A binder for this site on a helix-turn-helix transcriptional regulator from an unclassified Pseudoclavibacter has to fit a largely helical surface on which positive, negative and neutral polar side chains lie close together. Covering such groups displaces their water, a cost that must be repaid with well-placed partners. The binder here is a nanobody (VHH), numbered sequentially along its chain.

Target sequence: MGRPLKTMGMLGGRVATLREQRGLTQHQLAAKAHVSRSWLAQLELGKPAANVRLVMAVLDALDAHLEVNDD

Starting nanobody: QVQLVESGGGLVQAGGSLRLSCAASGAVSDLSAITWFRQAPGKEREFVAAVQFLDGFTTYLPSVKGRFTISRDNAKNTVYLQMSSLKPEDTAVYYCGGRSKYYSSSDDGLDYWGQGTQVTVSS

A model of the two together, with the target as the first chain:
């Protein structure tokens, strides 16, 4: 469903749920996205500062992407 | 500390319905999400459905979408899985897992687990 992601908390929760749905551990997803497991765990908790390049790499590893909508 | 207890499993004929409950007690404000998993004998644990507490967003395994509904009753600290149009392939032990608002050393990111409830769908 295309629900807007307006906070880091919403984004982090969505990443965690997509990872669970794909049957991946945090270590496995982190390796696939070339981030540390601890960095990914903080992303999933909605940490307030996250490198957008790394966020995009995590989403790509989940076969997901960001969209910008201005409606 | 959070305790999760599943209930509502049982034996049901194909095409039937069951409602599973995942009741949370203890420090329930520490939970950020509940995910239902299932595991059939000889198979790996499988994601079924999840609800995120922050915004109510729900996610489903494609093969159960349209048949299962996950919902939350905040007053009872309970998450339900309403299962309809059950098939023999839905036979499994169903577990609820709880994601914490805090950092976890657990590699699946889920700190709290119930003991599971058996669902058996006969043809």
């Amino acid at each position: 469903m295309g629900r807007p992601l307006k906070t880091m908390g919403m984004l982090g929760g969505r990443v965690a749920t997509l990872r669970e749905q794909r049957g991946l551990t945090q270590h496995q997803l982190a390796a696939k996205a070339h981030v540390s497991r601890s960095w990914l765990a903080q992303l999933e908790l909605g940490k307030p500062a996250a490198n957008v390049r790394l966020v995009m790499a995590v989403l790509d590893a989940l076969d997901a992407h960001l969209e910008v909508n201005d409606d | 500390q959070v305790q999760l207890v599943e209930s509502g499993g049982g034996l049901v004929q194909a095409g039937g319905s069951l409602r599973l409950s995942c009741a949370a007690s203890g420090a329930v404000s520490d939970l950020s999400a509940i995910t239902w998993f299932r595991q059939a004998p000889g198979k790996e644990r499988e994601f079924v459905a999840a609800v995120q507490f922050l915004d109510g967003f729900t996610t489903y395994l494609p093969s159960v979408k349209g048949r299962f509904t996950i919902s939350r009753d905040n007053a009872k600290n309970t998450v339900y899985l309403q299962m309809s149009s059950l098939k023999p392939e839905d036979t499994a032990v169903y577990y609820c897992g709880g994601r914490s608002k805090y950092y976890s050393s657990s590699d699946d990111g889920l700190d709290y687990w119930g003991q599971g409830t058996q669902v058996t769908v006969s043809s």

All structures and outcomes are computed: each change in binding reflects how a structure prediction model judges that mutant's interface, and none has been measured.

In the starting complex, the nanobody's CDR2 lies against target R3, G9, M10, G13 and R14. T35 of CDR1 and R99 of CDR3 meet target E20, framework F47 rests nearby, and more of CDR3 reaches target T25, Q26, H27 and R37. Each mutant is made from, and compared with, the baseline, meaning the best design so far. Edits always refer to nanobody residues.

## Mutant 1: CDR1 and CDR3

With T35→D + Y103→Q + S106→Q + D107→N, the modelled interface deteriorates sharply. No reliable pose emerges, so the new contacts are unknown. In the baseline, T35 hydrogen-bonds to target E20, Y103 and the backbone of S106 bond to target R37, and D107 engages target T25, Q26 and H27. Aspartate at 35 would bring a negative charge up to E20, a plausible source of repulsion, but the edits cannot be judged separately. The starting design remains the baseline.

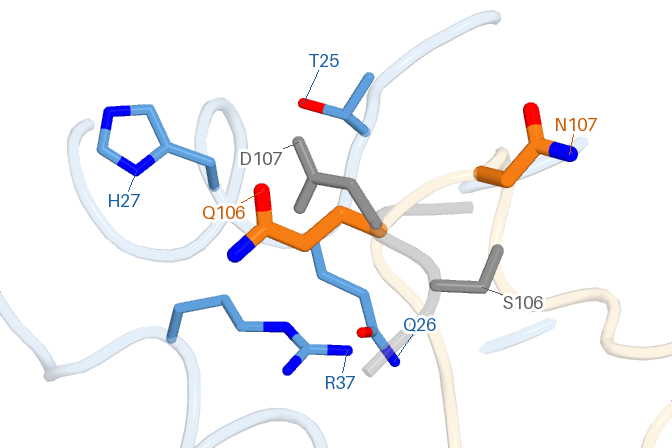
D107→N and S106→Q laid onto the earlier design's pose near target T25, Q26, H27 and R37, with old side chains gray, new ones orange and target residues blue. In every panel, a dashed line is a polar contact in that particular model; some don't hold up in repeat predictions, and the text doesn't count them.

## Mutant 2: CDR1 and CDR3

V28→T + T35→S + K101→R + L110→P is predicted to strengthen binding. The edited positions keep their roles: serine still offers a hydroxyl to target E20, proline packs against E20 as leucine did, residue 101 only grazes target L45, and residue 28 has no stable contact.

Elsewhere, the nanobody's Q52 shifts its hydrogen bond from the backbone of target R14 to the side chain, T59 gains packing on target Q21, and R99 bonds to the backbone of target G13. Y103 loses its hold on target R37 and A41. Proline may help by stiffening CDR3, though no edit can be credited individually. All four are carried forward.

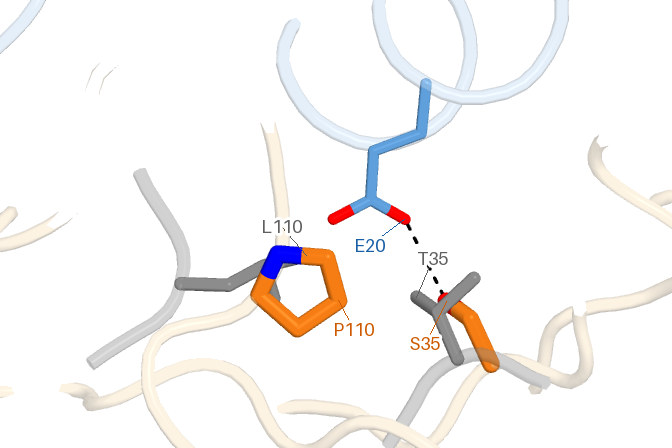
T35→S and L110→P beside target E20.

## Mutant 3: CDR2 and CDR3

L54→F + S104→Y + D107→E + P110→T comes out far behind in the prediction. Phenylalanine covers target G9 and M10 as leucine did. Tyrosine at 104 trades serine's hydrogen bond to target Q26 for one to Q42, with packing on A41 and L45. Glutamate at 107 retains only the backbone-to-backbone bond with target Q26, and threonine at 110 largely lets go of target E20. The new tyrosine contacts may come at the expense of how CDR3 sits. None of these edits is kept.

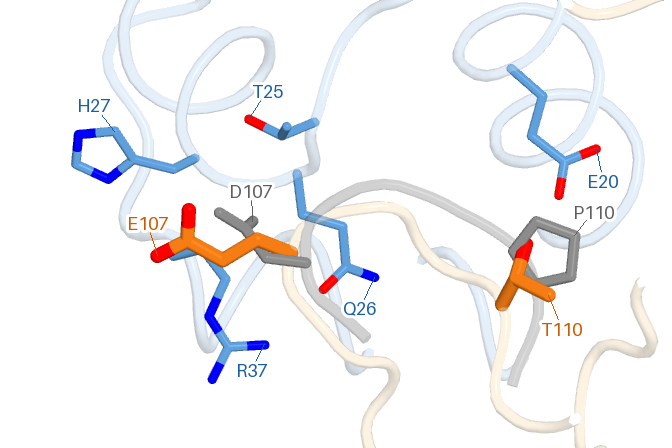
D107→E and P110→T with target E20, T25, Q26, H27 and R37.

## Mutant 4: position 52

Q52→E improves the modelled interface. The glutamine in CDR2 packed on target G13 and R14 and hydrogen-bonded to R14. Glutamate is nearly the same shape but negatively charged. It forms a salt bridge with R14, packs on R14 and T17, and hydrogen-bonds to T17 and the R14 backbone. Since this edit stands alone, the gain belongs to it, most likely through charge pairing with the arginine. E52 joins the baseline.

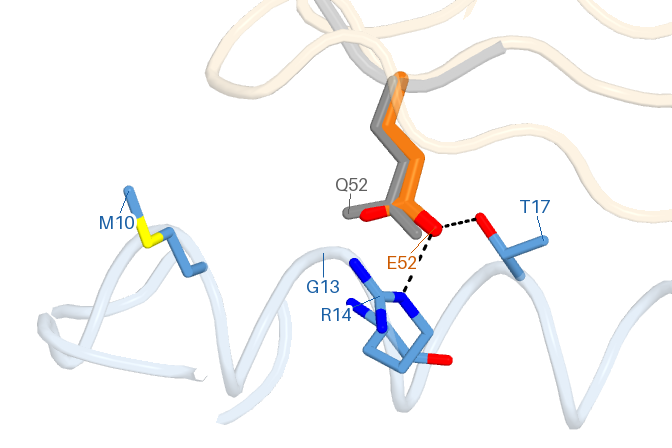
Q52→E among target M10, G13, R14 and T17.

## Mutant 5: position 34

I34→V leaves the modelled interface essentially unchanged. Neither residue at this CDR1 position makes steady contact with the target, and shortening the side chain by a carbon appears to be tolerated. The baseline keeps isoleucine.

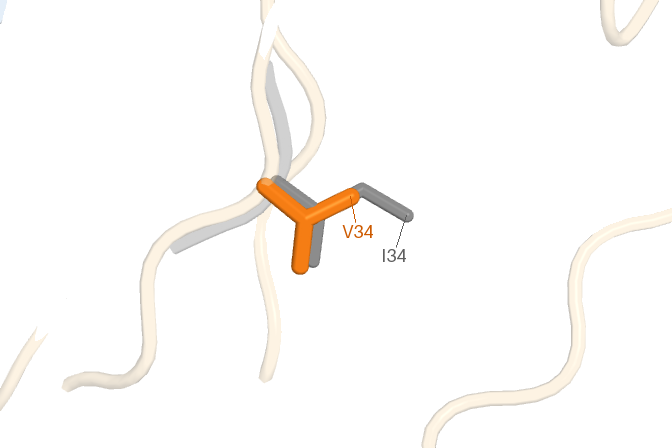
I34→V, with no target residue close enough to be drawn.

## Mutant 6: position 107

D107→N comes out level in the prediction. Aspartate in CDR3 hydrogen-bonded to the backbone of target Q26 and H27, whereas the neutral asparagine has no persistent contact. That these bonds can vanish without a clear penalty suggests that this edge of the interface contributes little. D107 stays.

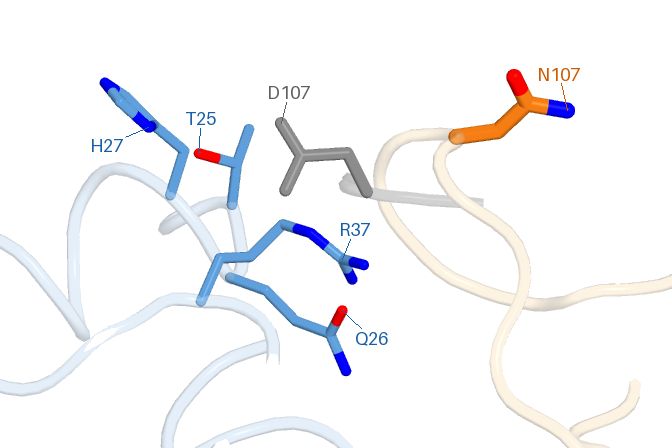
D107→N near target T25, Q26, H27 and R37.

## Mutant 7: CDR2 and CDR3

L54→P + G56→W + R99→W + S106→Y is predicted to weaken binding severely, and the mutant has no dependable pose. In the baseline, L54 covers target G9 and M10, while G56 and S106 merely brush target R3 and Q26. R99 does much more, forming a salt bridge with target E20, packing on A16, and hydrogen-bonding to T17 and the G13 backbone.

Tryptophan cannot replace that charge pairing. However, adding a proline and removing a glycine could also distort CDR2, so the cause is unresolved. The baseline stands.

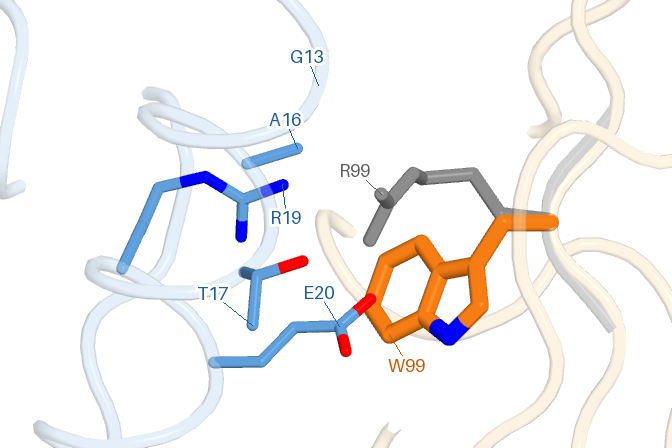
R99→W laid onto the earlier design's pose near target G13, A16, T17, R19 and E20.

## Mutant 8: position 57

F57→Y makes no appreciable difference to predicted binding. Both CDR2 rings pack on target R3 and R14, and the added hydroxyl finds no steady hydrogen-bond partner. An aromatic face can lie favorably against an arginine's flat, charged end, which either residue allows. Phenylalanine is retained.

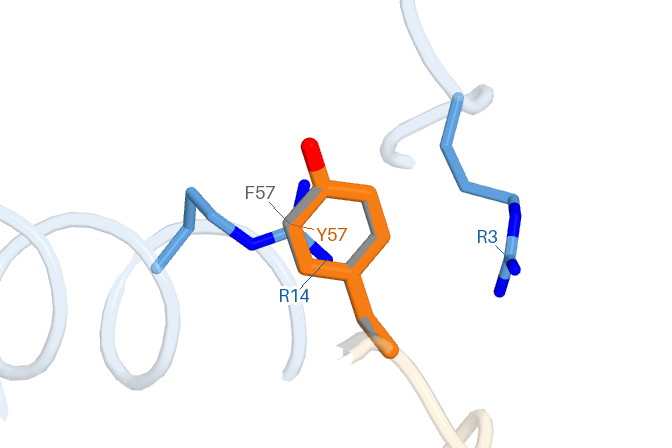
F57→Y against target R3 and R14.

## Mutant 9: position 111

The modelled interface improves with D111→R. Neither side chain at this CDR3 position is in steady contact with the target. Elsewhere, the nanobody's R99 gains packing on target T17, and D107 gives up its bonds to the backbone of target Q26 and H27, now resting on T25 and H27 and hydrogen-bonding to H27. The charge reversal may alter the loop's conformation or electrostatics, but the contacts offer no clear explanation. R111 is carried forward.

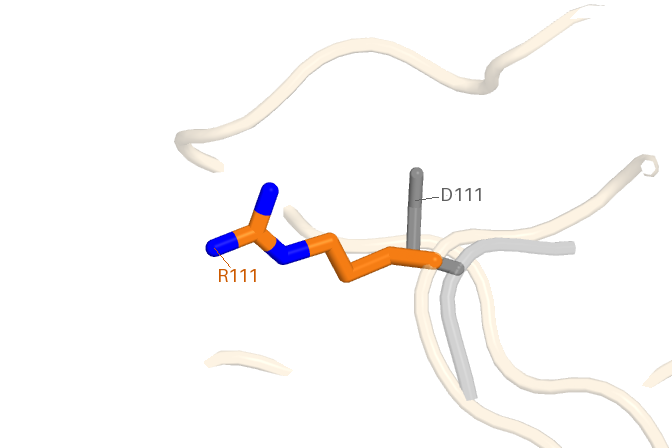
D111→R, with no target residue near enough to appear.

## Mutant 10: position 107

With D107→E, predicted binding holds steady. Aspartate packed on target T25 and H27 and hydrogen-bonded to H27, while the longer glutamate packs on and bonds to T25. Like the earlier asparagine, it suggests that no particular contact is required here. The baseline keeps aspartate.

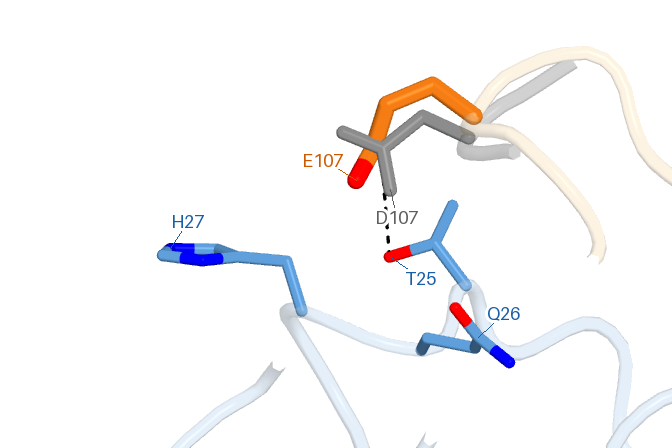
D107→E beside target T25, Q26 and H27.

## Mutant 11: CDR2 and CDR3

D55→T + G56→V + R101→V + D107→E falls behind in the prediction. Threonine at 55 still bonds through its backbone to target R3 and adds packing on M10, but the aspartate's salt bridge with R14 is gone. Valines at 56 and 101 only skim the target, and E107 again bonds to target T25. The nanobody's R99 also loses its packing on target T17.

Because D107→E was neutral alone, suspicion falls on the other edits. The lost salt bridge is a likely contributor, although replacing a flexible glycine could matter too. The mutant is set aside.

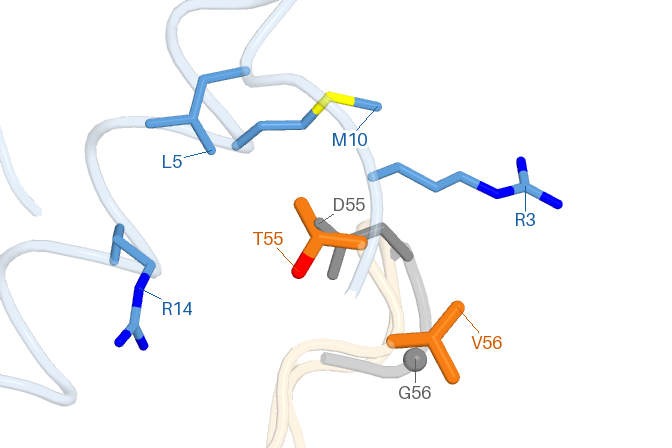
D55→T and G56→V near target R3, L5, M10 and R14.

## Mutant 12: CDR2 and CDR3

Under E52→N + R99→Y + D107→R + P110→Q, the modelled interface deteriorates greatly, and the nanobody cannot be placed with confidence. Neutral residues replace E52 and R99, the salt-bridge partners of target R14 and E20. The charge at 107, beside target T25 and H27, is reversed, and the proline lightly touching E20 is removed. Losing charge pairing on both sides of target T17 could account for the result, though no edit is isolated. The baseline is unchanged.

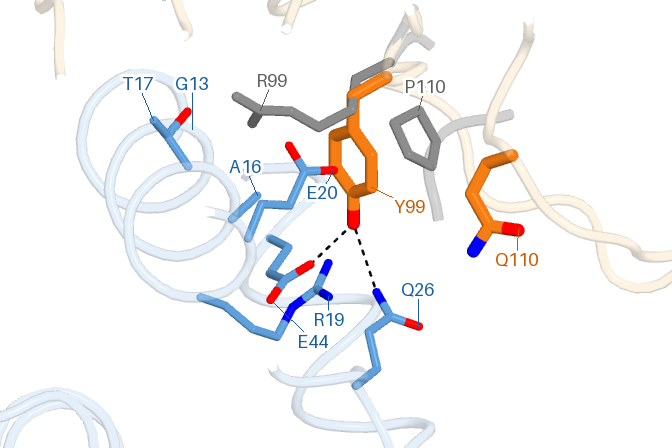
R99→Y and P110→Q with target G13, A16, T17, R19, E20, Q26 and E44.

## Mutant 13: CDR2 and CDR3

F57→L + Y102→E + S104→G + S106→F is predicted to weaken binding. Leucine still packs on target R3 and R14, yet the nanobody's E52 and D55 no longer form salt bridges with R14. Glycine at 104 loses serine's hydrogen bond to target Q26, and residues 102 and 106 remain marginal contacts. The ring at 57 may have been holding R14 toward its acidic partners, but the CDR3 edits could share responsibility. None is adopted.

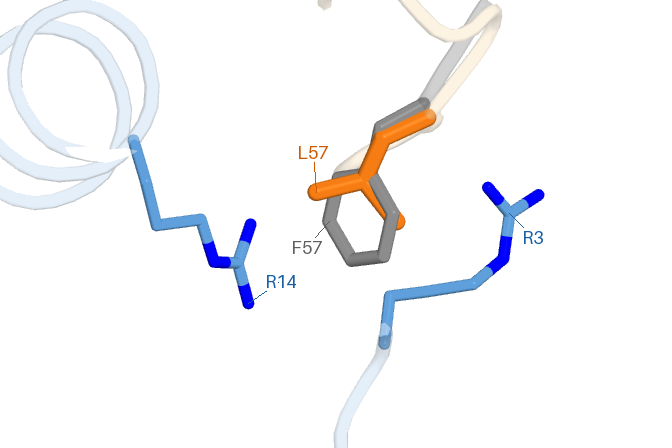
F57→L against target R3 and R14.

## Mutant 14: position 52

E52→V comes out behind in the prediction. Valine packs on target T17 but can reproduce neither glutamate's hydrogen bond to it nor the salt bridge with R14. The disturbance spreads, as the nanobody's F57 leaves target R3 for T17 and R99 loses its bond to the target G13 backbone. Together with the gain over glutamine, this suggests that the position benefits specifically from a negative charge that reaches R14. E52 stays.

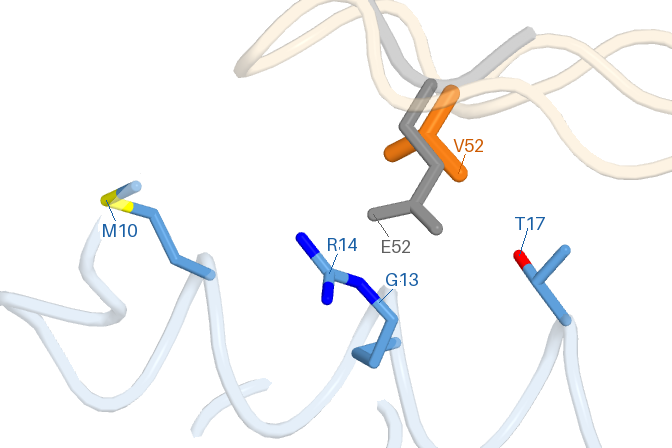
E52→V among target M10, G13, R14 and T17.

## Mutant 15: position 28

T28→I leaves the prediction about where it was. This CDR1 position has no stable target contact with either side chain, and although the nanobody's R99 loses its packing on target T17, no clear cost follows. Threonine is kept.

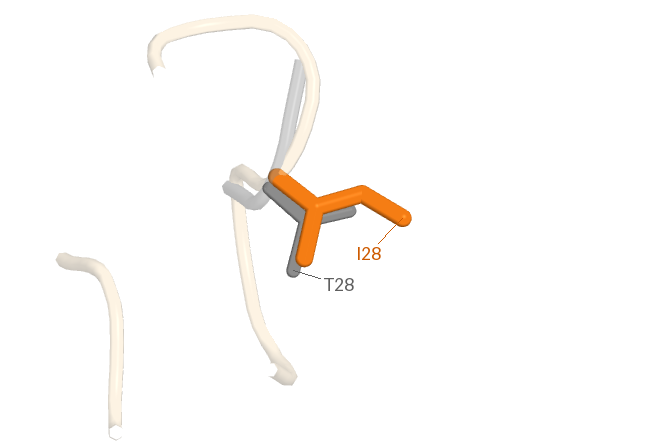
T28→I, with no target residue within drawing range.

## Mutant 16: CDR2 and CDR3

For F57→I + S100→D + R101→G + S105→T, the prediction is much weaker binding. Isoleucine packs on target R14 but no longer on R3, and threonine at 105 loses the backbone hydrogen bond to target R37. Residues 100 and 101 graze target L45 before and after. The nanobody's D55 also loses its salt bridge with R14, and E52 its packing there. The size of the drop may reflect disruption of CDR2 and CDR3 together. The baseline stands.

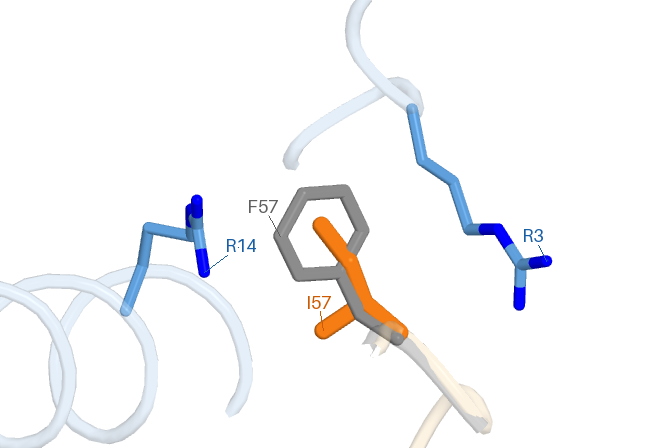
F57→I near target R3 and R14.

## Mutant 17: position 57

The modelled interface deteriorates with F57→V. Valine still touches target R3 and R14, but the nanobody's E52 loses its packing and salt bridge with R14 and rests on target G13 instead. This edit isolates the position: tyrosine substitutes for phenylalanine, whereas valine does not. The leucine and isoleucine mutants also lost charge pairing at R14, supporting the inference that a ring helps position that arginine. F57 is retained.

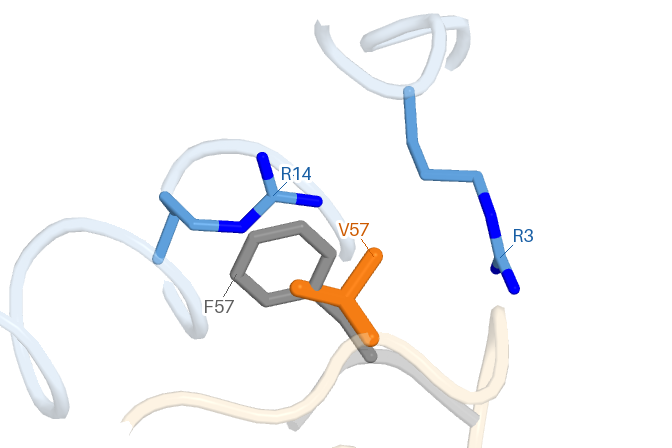
F57→V against target R3 and R14.

## What this target wants from a binder

The best design is mutant 9, carrying V28→T + T35→S + Q52→E + K101→R + L110→P + D111→R. It comes out far ahead of the starting design in the prediction, with a confidently modelled interface.

Final nanobody: QVQLVESGGGLVQAGGSLRLSCAASGATSDLSAISWFRQAPGKEREFVAAVEFLDGFTTYLPSVKGRFTISRDNAKNTVYLQMSSLKPEDTAVYYCGGRSRYYSSSDDGPRYWGQGTQVTVSS

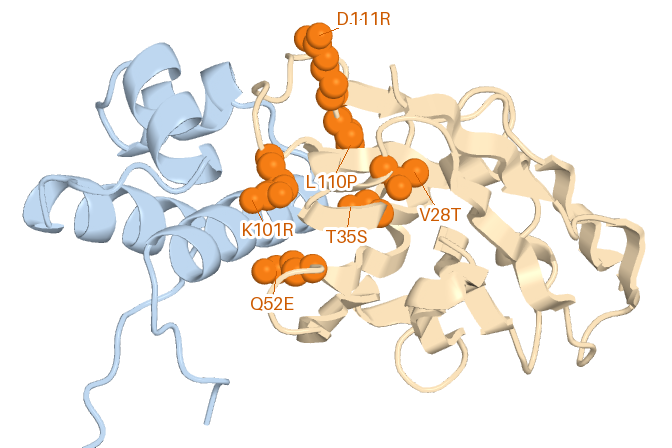
The whole final complex, with the target pale blue, the nanobody pale orange and side chains that differ from the start as orange spheres.

The predictions favor a binder that pairs with the opposite charges of target R14 and E20. At R14, the clearest preferences are for glutamate at nanobody position 52 and an aromatic ring, phenylalanine or tyrosine, at 57. D55 adds further charge pairing, and L54 covers target G9 and M10. At E20, the favored design supplies arginine at 99 and a small hydroxyl side chain at 35, with framework F37 and F47 packing alongside. The evidence for 35, 54, 55 and 99 is less direct, because they change only in combination with other edits.

Arginine at 111 is favored without any steady target contact, and proline at 110 arrives as part of a favorable group. Positions 28, 34 and 107 tolerate the single edits tried. The predictions argue against valine at 52 or 57 and, more tentatively, against other aliphatic residues at 57, an acid facing E20, or an aromatic residue in place of R99. They give no reason to trade the charge pairing at R14 and E20 for extra contacts at the edges of the site.